Shaping a nanobody against ferrous ion transport protein A

The surface that the nanobody covered on ferrous ion transport protein A from Lactococcus combined an exposed strand with neighbouring helices, and it mixed leucines and a phenylalanine with polar and charged side chains. Every statement about binding here rests on an assessment of computed structures, and none on measurement.

Target sequence: MKTLNNTHIGQIYYIHKIIGKNQAKLRDLGMISDKKITLISTDGENAIVKIDETRLALSSEFLEQIFVKEERSSEDIIGLAHLQVGQTGVVRMIDATSDIRRRLMDMGITRGTSVHLQKLAPLGDPLELRLRGYSLSLRKTDAEKIKVVLER

Starting nanobody: QVQLQESGGGLVQAGGSLRLSCTTSGFTSSLMLMSWFRQAPGEEREFVGAILLSDGSTDYADSVKGRFTISRDNAKNTFYLQMNSLKTEDTAVYYCAAATIVILGNNGRGNYDYWGQGTQVTVSS

Modelled complex:
């Protein structure tokens, strides 16, 4: 679990919780669980933070009171390689180099595509997937680069 | 705990000048905004002006713009309100206020965590 002062500047995070005596004040300013938050800048003494469309100036000590996460807690996001036979995932992202990402996209694996795991080969590799009305065999190493939202 | 104490109020003739001071003490490192407000008898408290501590930028109410100036002396932990070309309408109790979190784009008119006790300014004709 990471505090806002230990985040990458400009990157979107989601609030997990806020601690300390200023909780109520920060909550009234919109700092609630699962809200988008971004550290815009800091000089070690003062900071600018963005909550939705609102920019706040505050001292850097407040950053240590704000705990964040990289993903919203309401979604079950897993690697495609971790699907079980019979499960379906919707592609969220491809975490790969541009050449590998392009190849996977050319195979039909794009953001928003539903991917169903039909079967695994006896050694767990390759995965036999169903997507876009056709079947596709995918190596486990490629599947590990694909993040999906698990469907129930 | 932050404490604010105003001083420098008094009686002055119309057209004259007066400088108010606001001395800060306690844990002041988290302050982001210092402001002046005023309240005449029977009226609501009125924003006068503010200074953003991160960059020194200022904002003023239209009624005082061009006549009043906010400045800061970091060595003395003191903020000033220089009031020139005073009018009888400027008669009021003047308060300094401070905030720890500023909503940017609101020109310093946010919620204030700390208030001074006030100093009387009376402008005679």
């Amino acid at each position: 679990m990471k505090t806002l002062n230990n985040t990458h500047i400009g990157q979107i995070y989601y609030i997990h919780k806020i601690i300390g005596k200023n909780q109520a004040k920060l909550r009234d300013l919109g700092m609630i669980s699962d809200k988008k938050i971004t550290l815009i800048s800091t000089d070690g003494e003062n900071a600018i933070v963005k909550i939705d469309e609102t920019r706040l100036a505050l001292s850097s000590e407040f950053l240590e009171q704000i705990f964040v996460k990289e993903e919203r807690s309401s979604e079950d996001i897993i690697g495609l390689a971790h699907l079980q036979v019979g499960q379906t995932g919707v592609v969220r992202m491809i975490d790969a180099t541009s050449d590998i990402r392009r190849r996977l996209m050319d195979m039909g694996i794009t953001r928003g595509t539903s991917v169903h795991l039909q079967k695994l080969a006896p050694l767990g590799d390759p995965l036999e997937l169903r997507l876009r009305g056709y079947s596709l065999s995918l190596r486990k190493t490629d599947a590990e680069k694909i993040k999906v939202v698990l469907e129930r | 705990q932050v404490q604010l104490q105003e001083s420098g109020g008094g009686l002055v003739q119309a057209g004259g000048s007066l400088r108010l001071s606001c001395t800060t003490s306690g844990f002041t490192s988290s302050l982001m905004l210092m402001s002046w407000f005023r309240q005449a008898p029977g009226e609501e408290r009125e924003f006068v002006g503010a200074i953003l501590l991160s960059d020194g930028s200022t904002d003023y109410a239209d009624s005082v713009k061009g006549r009043f100036t906010i400045s800061r002396d970091n060595a003395k932990n003191t903020f000033y309100l220089q009031m020139n070309s005073l009018k009888t309408e400027d008669t009021a109790v003047y308060y300094c206020a401070a905030a720890t979190i500023v909503i940017l784009g609101n020109n310093g008119r946010g919620n204030y965590d700390y208030w001074g006790q006030g100093t009387q300014v009376t402008v005679s004709s």

Residues are numbered sequentially along each chain, without an antibody scheme. In the starting model, the binder's CDR3 loop lay along the strand, with Val102 and Leu104 forming backbone hydrogen bonds to target Ala57 and Arg55, respectively. From CDR1, Met32 rested against target Asn46, Ala57 and Leu58. Each round made substitutions in the running best, initially this nanobody.

Round 1 made Ser54Ala in CDR2, where the serine grazed target Asn46. The variant came out level in the prediction and was not kept. Alanine packed against the same asparagine, suggesting that the hydroxyl had contributed little.

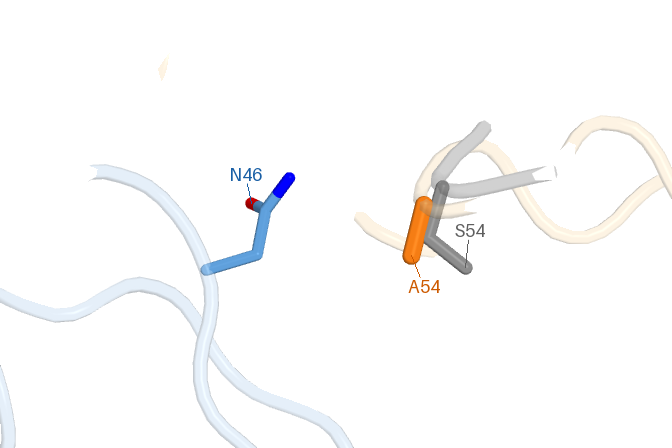
Ser54Ala beside target Asn46, with the old side chain in gray, the new one in orange and the target's residues in blue. In every panel, a dashed line is a polar contact in that particular model; the text follows the consensus of the predictions, so the two can differ.

Round 2 combined Ser54Gln, Val102Ile, Ile103Val and Asp113Tyr. On the target, the serine had brushed Asn46, the valine had paired with Ala57, the isoleucine had touched Leu29 and Leu56, and the aspartate had formed a salt bridge with Lys25. This combination came out behind, with no reliable placement on the target. Losing the salt bridge may have mattered, although the substitutions could not be judged separately.

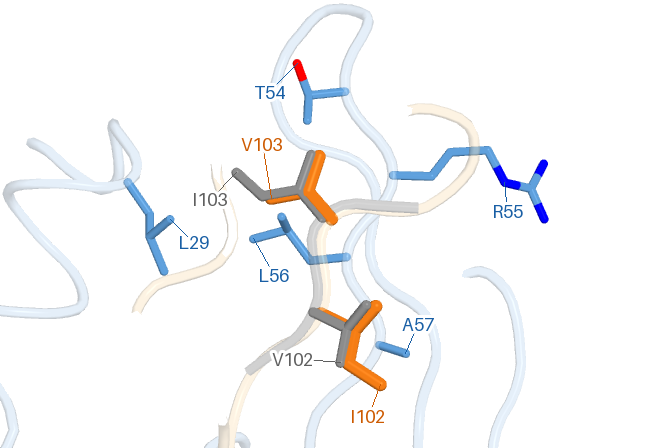
Ile103Val and Val102Ile with target Leu29, Arg55, Leu56 and Ala57.

Round 3 tested Ile101Trp, replacing a side chain nestled among target Lys25, Leu29, Leu56, Leu58 and Phe62. The prediction put it far behind. No dependable binding arrangement emerged, probably because the large indole ring did not fit this hydrophobic hollow.

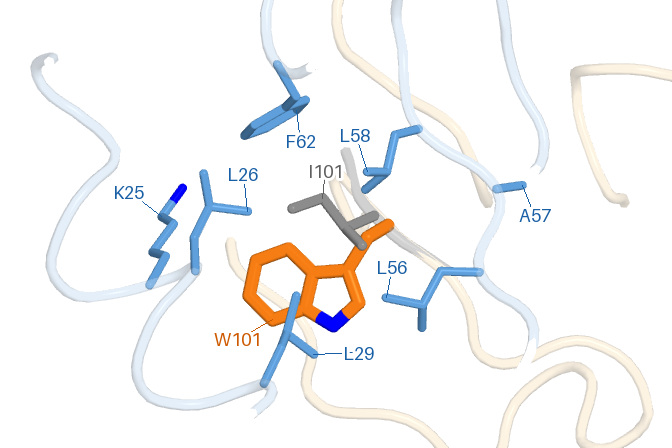
Ile101Trp among target Lys25, Leu29, Leu56, Leu58 and Phe62.

Round 4 introduced Ser29Tyr at a CDR1 position with no persistent target contact. It came out about even, leaving the running best unchanged. The tyrosine lay against target Glu61 and Phe62 and hydrogen-bonded to Gln65, while binder Met32 gained contact with target Ser59. These contacts did not explain the lack of predicted benefit.

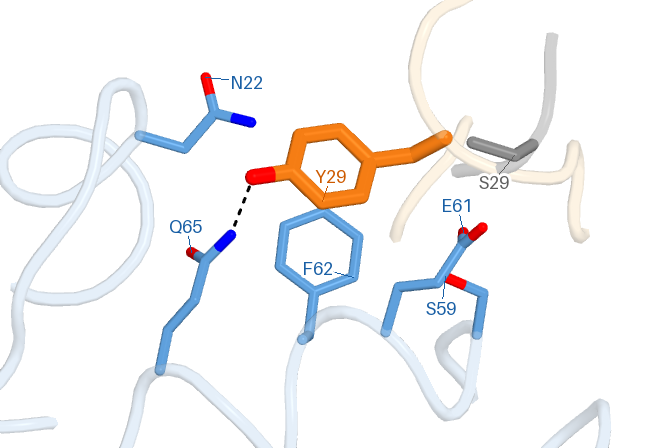
Ser29Tyr near target Glu61, Phe62 and Gln65, with the old binder laid onto the new pose.

In round 5, Ile103Val shortened a side chain that touched target Leu29 and Leu56. The two designs were roughly tied in the prediction, and isoleucine stayed. Valine reached only target Leu56, so the contact with Leu29 from this position appeared dispensable.

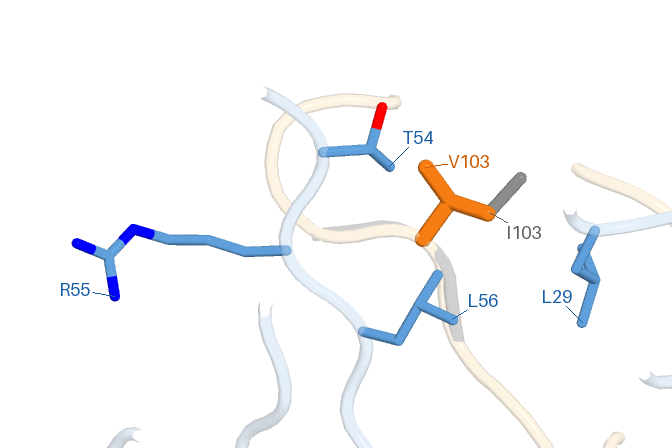
Ile103Val with target Leu29, Thr54, Arg55 and Leu56.

Round 6 made Ile101Arg, where isoleucine sat among the target's three leucines, Lys25 and Phe62. The variant came out far behind and could not be placed with confidence. Burying a long, charged side chain in a nonpolar hollow beside a lysine was probably costly.

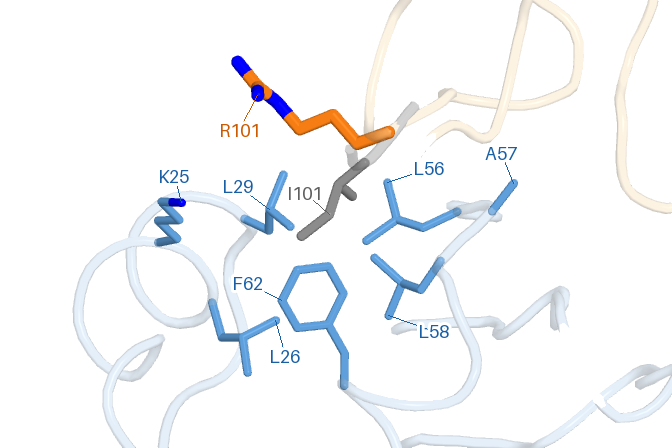
Ile101Arg among target Lys25, Leu29, Leu56, Leu58 and Phe62.

Round 7 tried Ile103Tyr at the contact with target Leu29 and Leu56. It fell behind in the prediction, and its position on the target was uncertain. A site that accepted isoleucine or valine may have been poorly shaped for an aromatic ring.

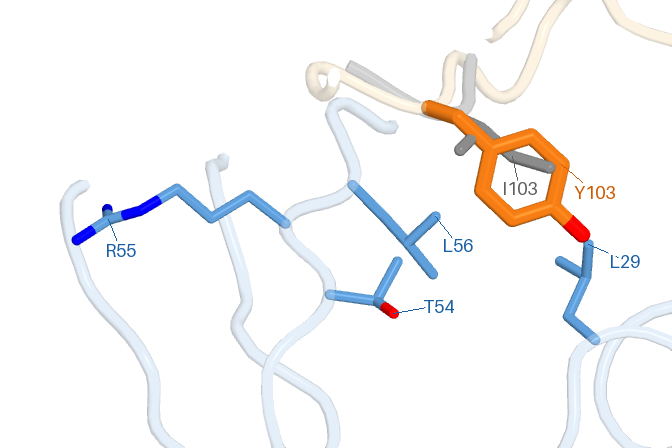
Ile103Tyr with target Leu29, Thr54, Arg55 and Leu56.

In round 8, Leu104Trp replaced a leucine that lay across target Ile48, Arg55, Leu56 and Ala57. This design came out behind by a wide margin, without a trustworthy model of the complex. The extra bulk plausibly kept the loop from lying close enough to pair with the strand.

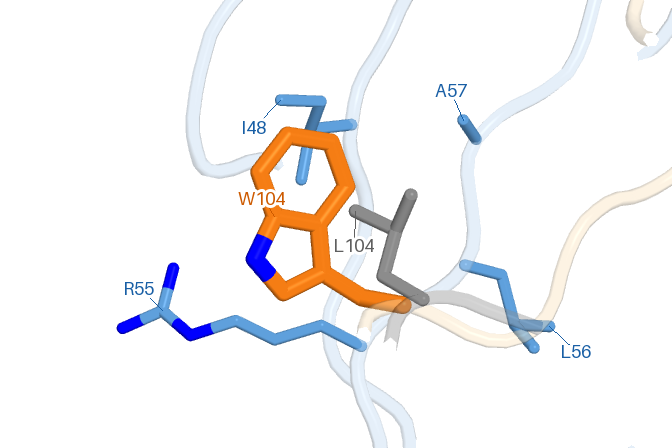
Leu104Trp with target Ile48, Arg55, Leu56 and Ala57.

Round 9 made Thr100Glu, where threonine hydrogen-bonded to target Lys25 and leaned on Phe62. The variant came out ahead in the prediction and became the running best. Glutamate kept the phenylalanine contact and formed a salt bridge with the lysine. Pairing opposite charges without giving up the packing was the likely benefit.

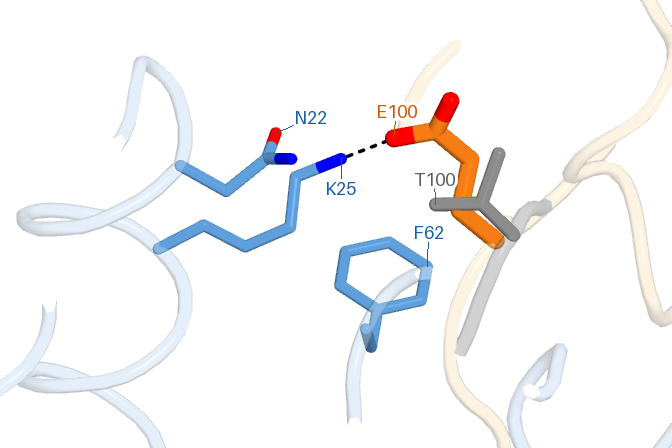
Thr100Glu with target Asn22, Lys25 and Phe62.

Round 10 combined Ser30Thr, Glu100Ala, Ile101Arg and Ile103Val. The serine had skimmed target Ser59, Glu61 and Phe62, the glutamate had paired with target Lys25, and both isoleucines had covered the leucine patch. The result was far behind, with no credible placement. Ile101Arg had already done comparable damage alone, and removing the salt bridge may have added to it.

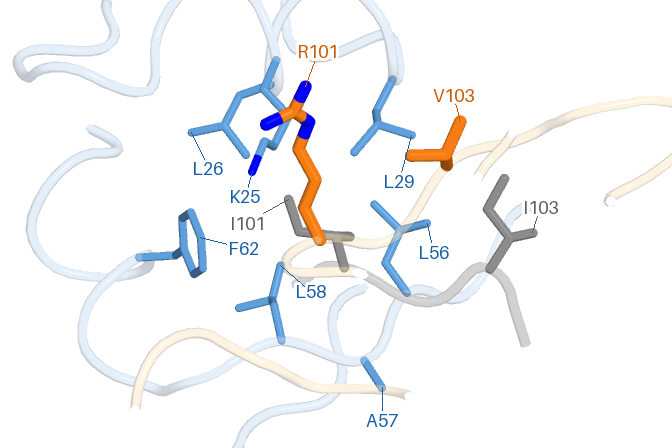
Ile101Arg and Ile103Val near target Leu29, Leu56, Leu58 and Phe62, with the variant laid onto the earlier design's pose.

Round 11 brought together Ser30Gly, Ile101Asn, Leu104Phe and Asp113Ser. In order, these altered a light contact near target Ser59, the occupant of the hollow, the packing over target Ile48 and a salt bridge to target Lys25. In the prediction the variant trailed far behind, and its contacts were unresolved. Loss of both hydrophobic fit and charge pairing was a plausible cause, though no single substitution could be blamed.

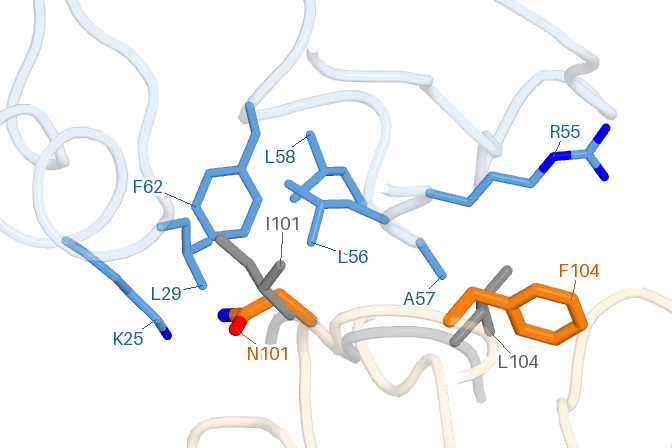
Ile101Asn and Leu104Phe with target Leu29, Arg55, Leu56, Leu58 and Phe62.

Round 12 made Ser54Ala, Asn107Pro, Gly110Ser and Asn111Ile. In the running best, Ser54 rested on target Asn46, while the three CDR3 residues had no lasting target contact. The design came out ahead, and all four substitutions were carried forward. Ile111 now packed against target Lys25 and Leu29, Ala54 only grazed target Asn46, and Pro107 and Ser110 found no regular partner. The added hydrophobic contact may have helped, as may stiffening of the loop by proline, but neither was tested alone.

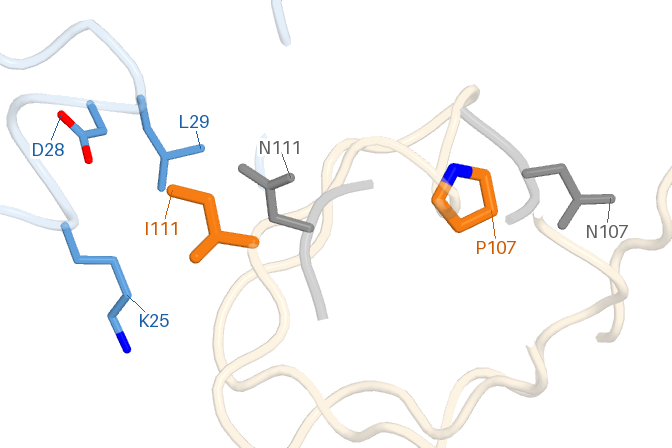
Asn111Ile and Asn107Pro with target Lys25, Asp28 and Leu29.

In round 13, Asp113Lys reversed the charge of a residue salt-bridged to target Lys25. It came out far behind the new running best. The introduced lysine sat close to the target's lysine, so attraction had presumably turned into repulsion.

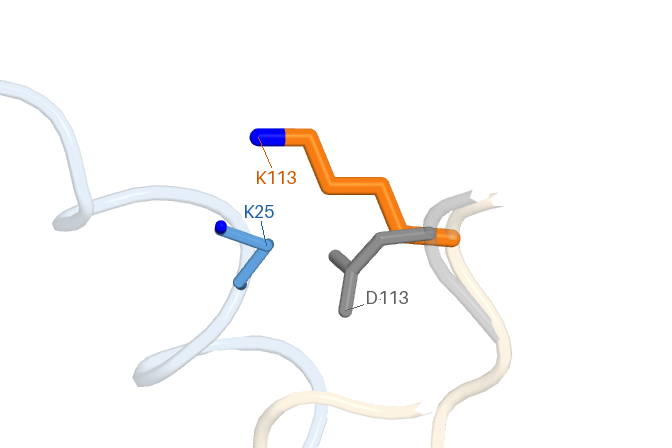
Asp113Lys beside target Lys25.

Round 14 tested Ala54Phe, where alanine made only glancing contact with target Asn46. The prediction placed this variant ahead, making it the running best. The ring settled against target Ala57, apparently reaching a nonpolar surface that the short serine and alanine could not.

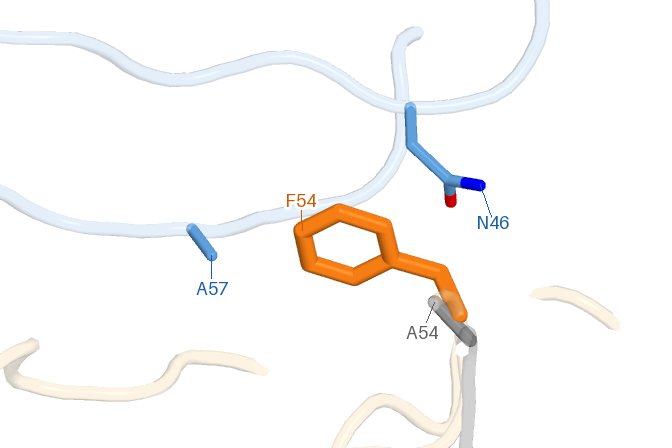
Ala54Phe with target Asn46 and Ala57.

Round 15 combined Ser30Glu, Met32Trp, Leu104Ser and Asp113Trp. On the target, the serine had brushed Ser59 and Phe62, the methionine had touched Asn46, Ala57 and Leu58, the leucine had covered Ile48 and the paired strand, and the aspartate had engaged Lys25. The variant came out far behind, and no convincing complex was modelled. Removing the leucine's packing, breaking the salt bridge and adding bulky rings could each have contributed.

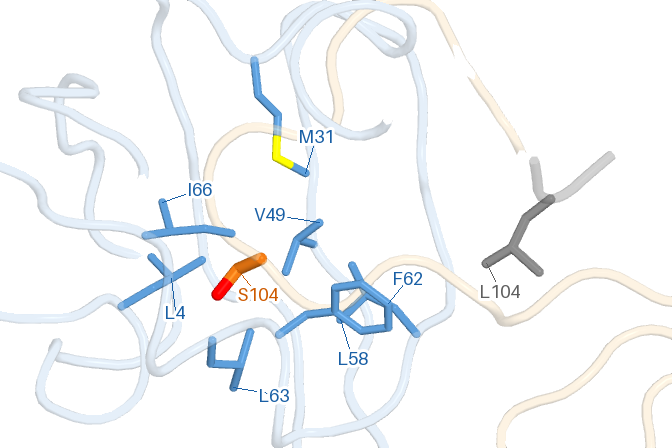
Leu104Ser with target residues including Val49, Leu58 and Phe62, the variant laid onto the earlier design's pose.

Round 16 made Ile103Leu, exchanging the isoleucine on target Leu29 and Leu56 for its isomer. Leucine came out behind in the prediction. It merely skimmed target Thr54, Arg55 and Leu56, although binder Val102 gained packing against target Ala57. Since valine was tolerated here and tyrosine was not, the position seemed to prefer branching at the beta carbon, which favors an extended backbone.

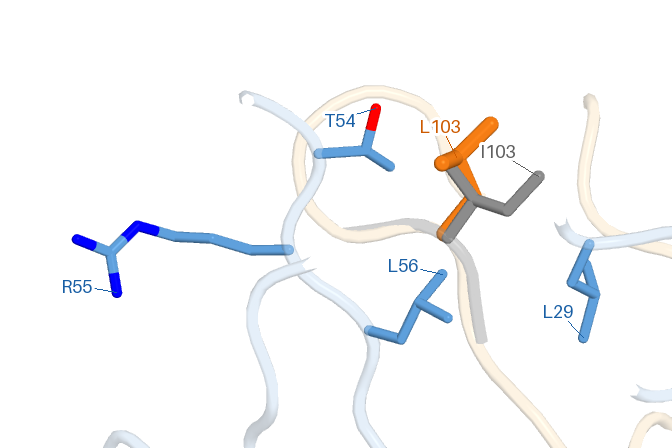
Ile103Leu with target Leu29, Thr54, Arg55 and Leu56.

Round 17 applied Phe54Gly, Glu100Thr, Ile101Leu and Ile111Ser. Among target residues, the phenylalanine had touched Ala57, the glutamate Lys25 and Phe62, the first isoleucine the three leucines and Phe62, and the second Lys25 and Leu29. The set came out far behind. Gly54 lost contact, Thr100 offered a hydrogen bond in place of the salt bridge, Leu101 missed target Phe62, and Ser111 scarcely reached target Lys25. Together these losses probably outweighed new packing between binder Val102 and target Ala57.

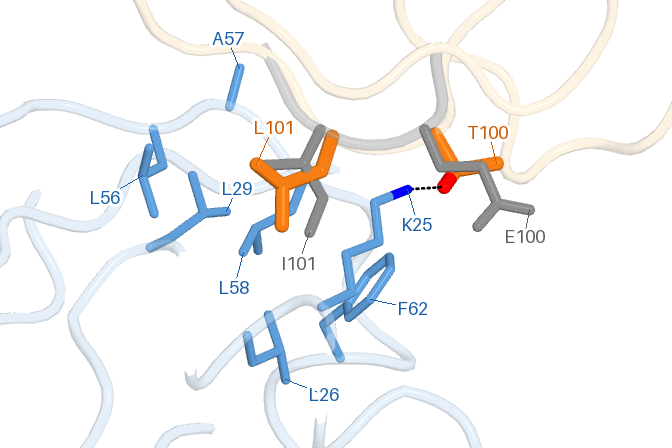
Ile101Leu and Glu100Thr with target Lys25, Leu29, Leu56, Leu58 and Phe62.

Round 18 tried Leu104His at the leucine spanning target Ile48, Arg55, Leu56 and Ala57. The prediction left it far behind, with no secure placement. Histidine, like tryptophan, put a flat ring with a polar nitrogen where an aliphatic side chain seemed to fit better.

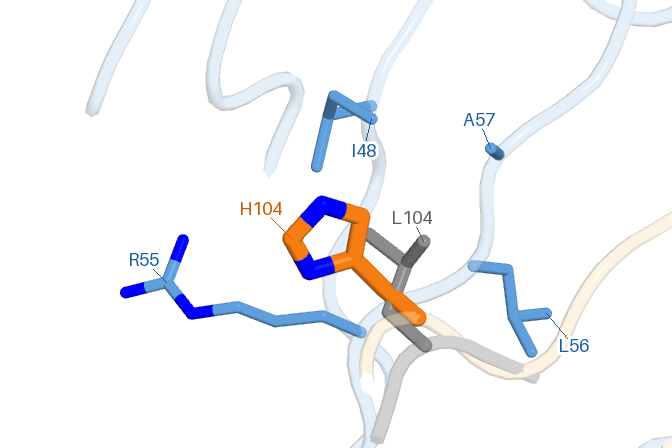
Leu104His with target Ile48, Arg55, Leu56 and Ala57.

The best design overall was the one from round 14, which differed from the start by Ser54Phe, Thr100Glu, Asn107Pro, Gly110Ser and Asn111Ile. It came out far ahead of the starting nanobody in the prediction, and its interface was modelled with confidence.

Final nanobody: QVQLQESGGGLVQAGGSLRLSCTTSGFTSSLMLMSWFRQAPGEEREFVGAILLFDGSTDYADSVKGRFTISRDNAKNTFYLQMNSLKTEDTAVYYCAAAEIVILGNPGRSIYDYWGQGTQVTVSS

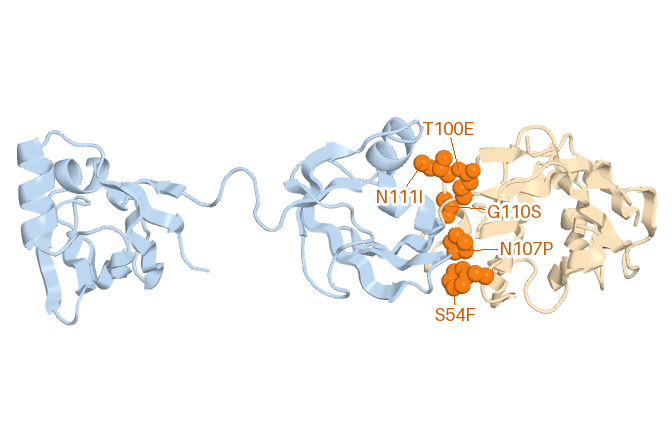
The whole final complex, with the target in pale blue, the binder in pale orange and side chains that differ from the start as orange spheres.

The predictions favored a binder whose CDR3 paired with the target strand through the backbones of Val102 and Leu104 and presented closely fitting aliphatic side chains: isoleucine at 101, isoleucine or valine at 103, and leucine at 104. Around this core they favored acidic residues at binder positions 100 and 113, both facing target Lys25, and phenylalanine at 54, joining binder Met32 on target Ala57. Binder Ile111 extended the hydrophobic contact, though its benefit was seen only alongside other substitutions. The binder changes to avoid were great bulk or positive charge at 101, leucine or tyrosine at 103, aromatic rings at 104, and positive charge at 113.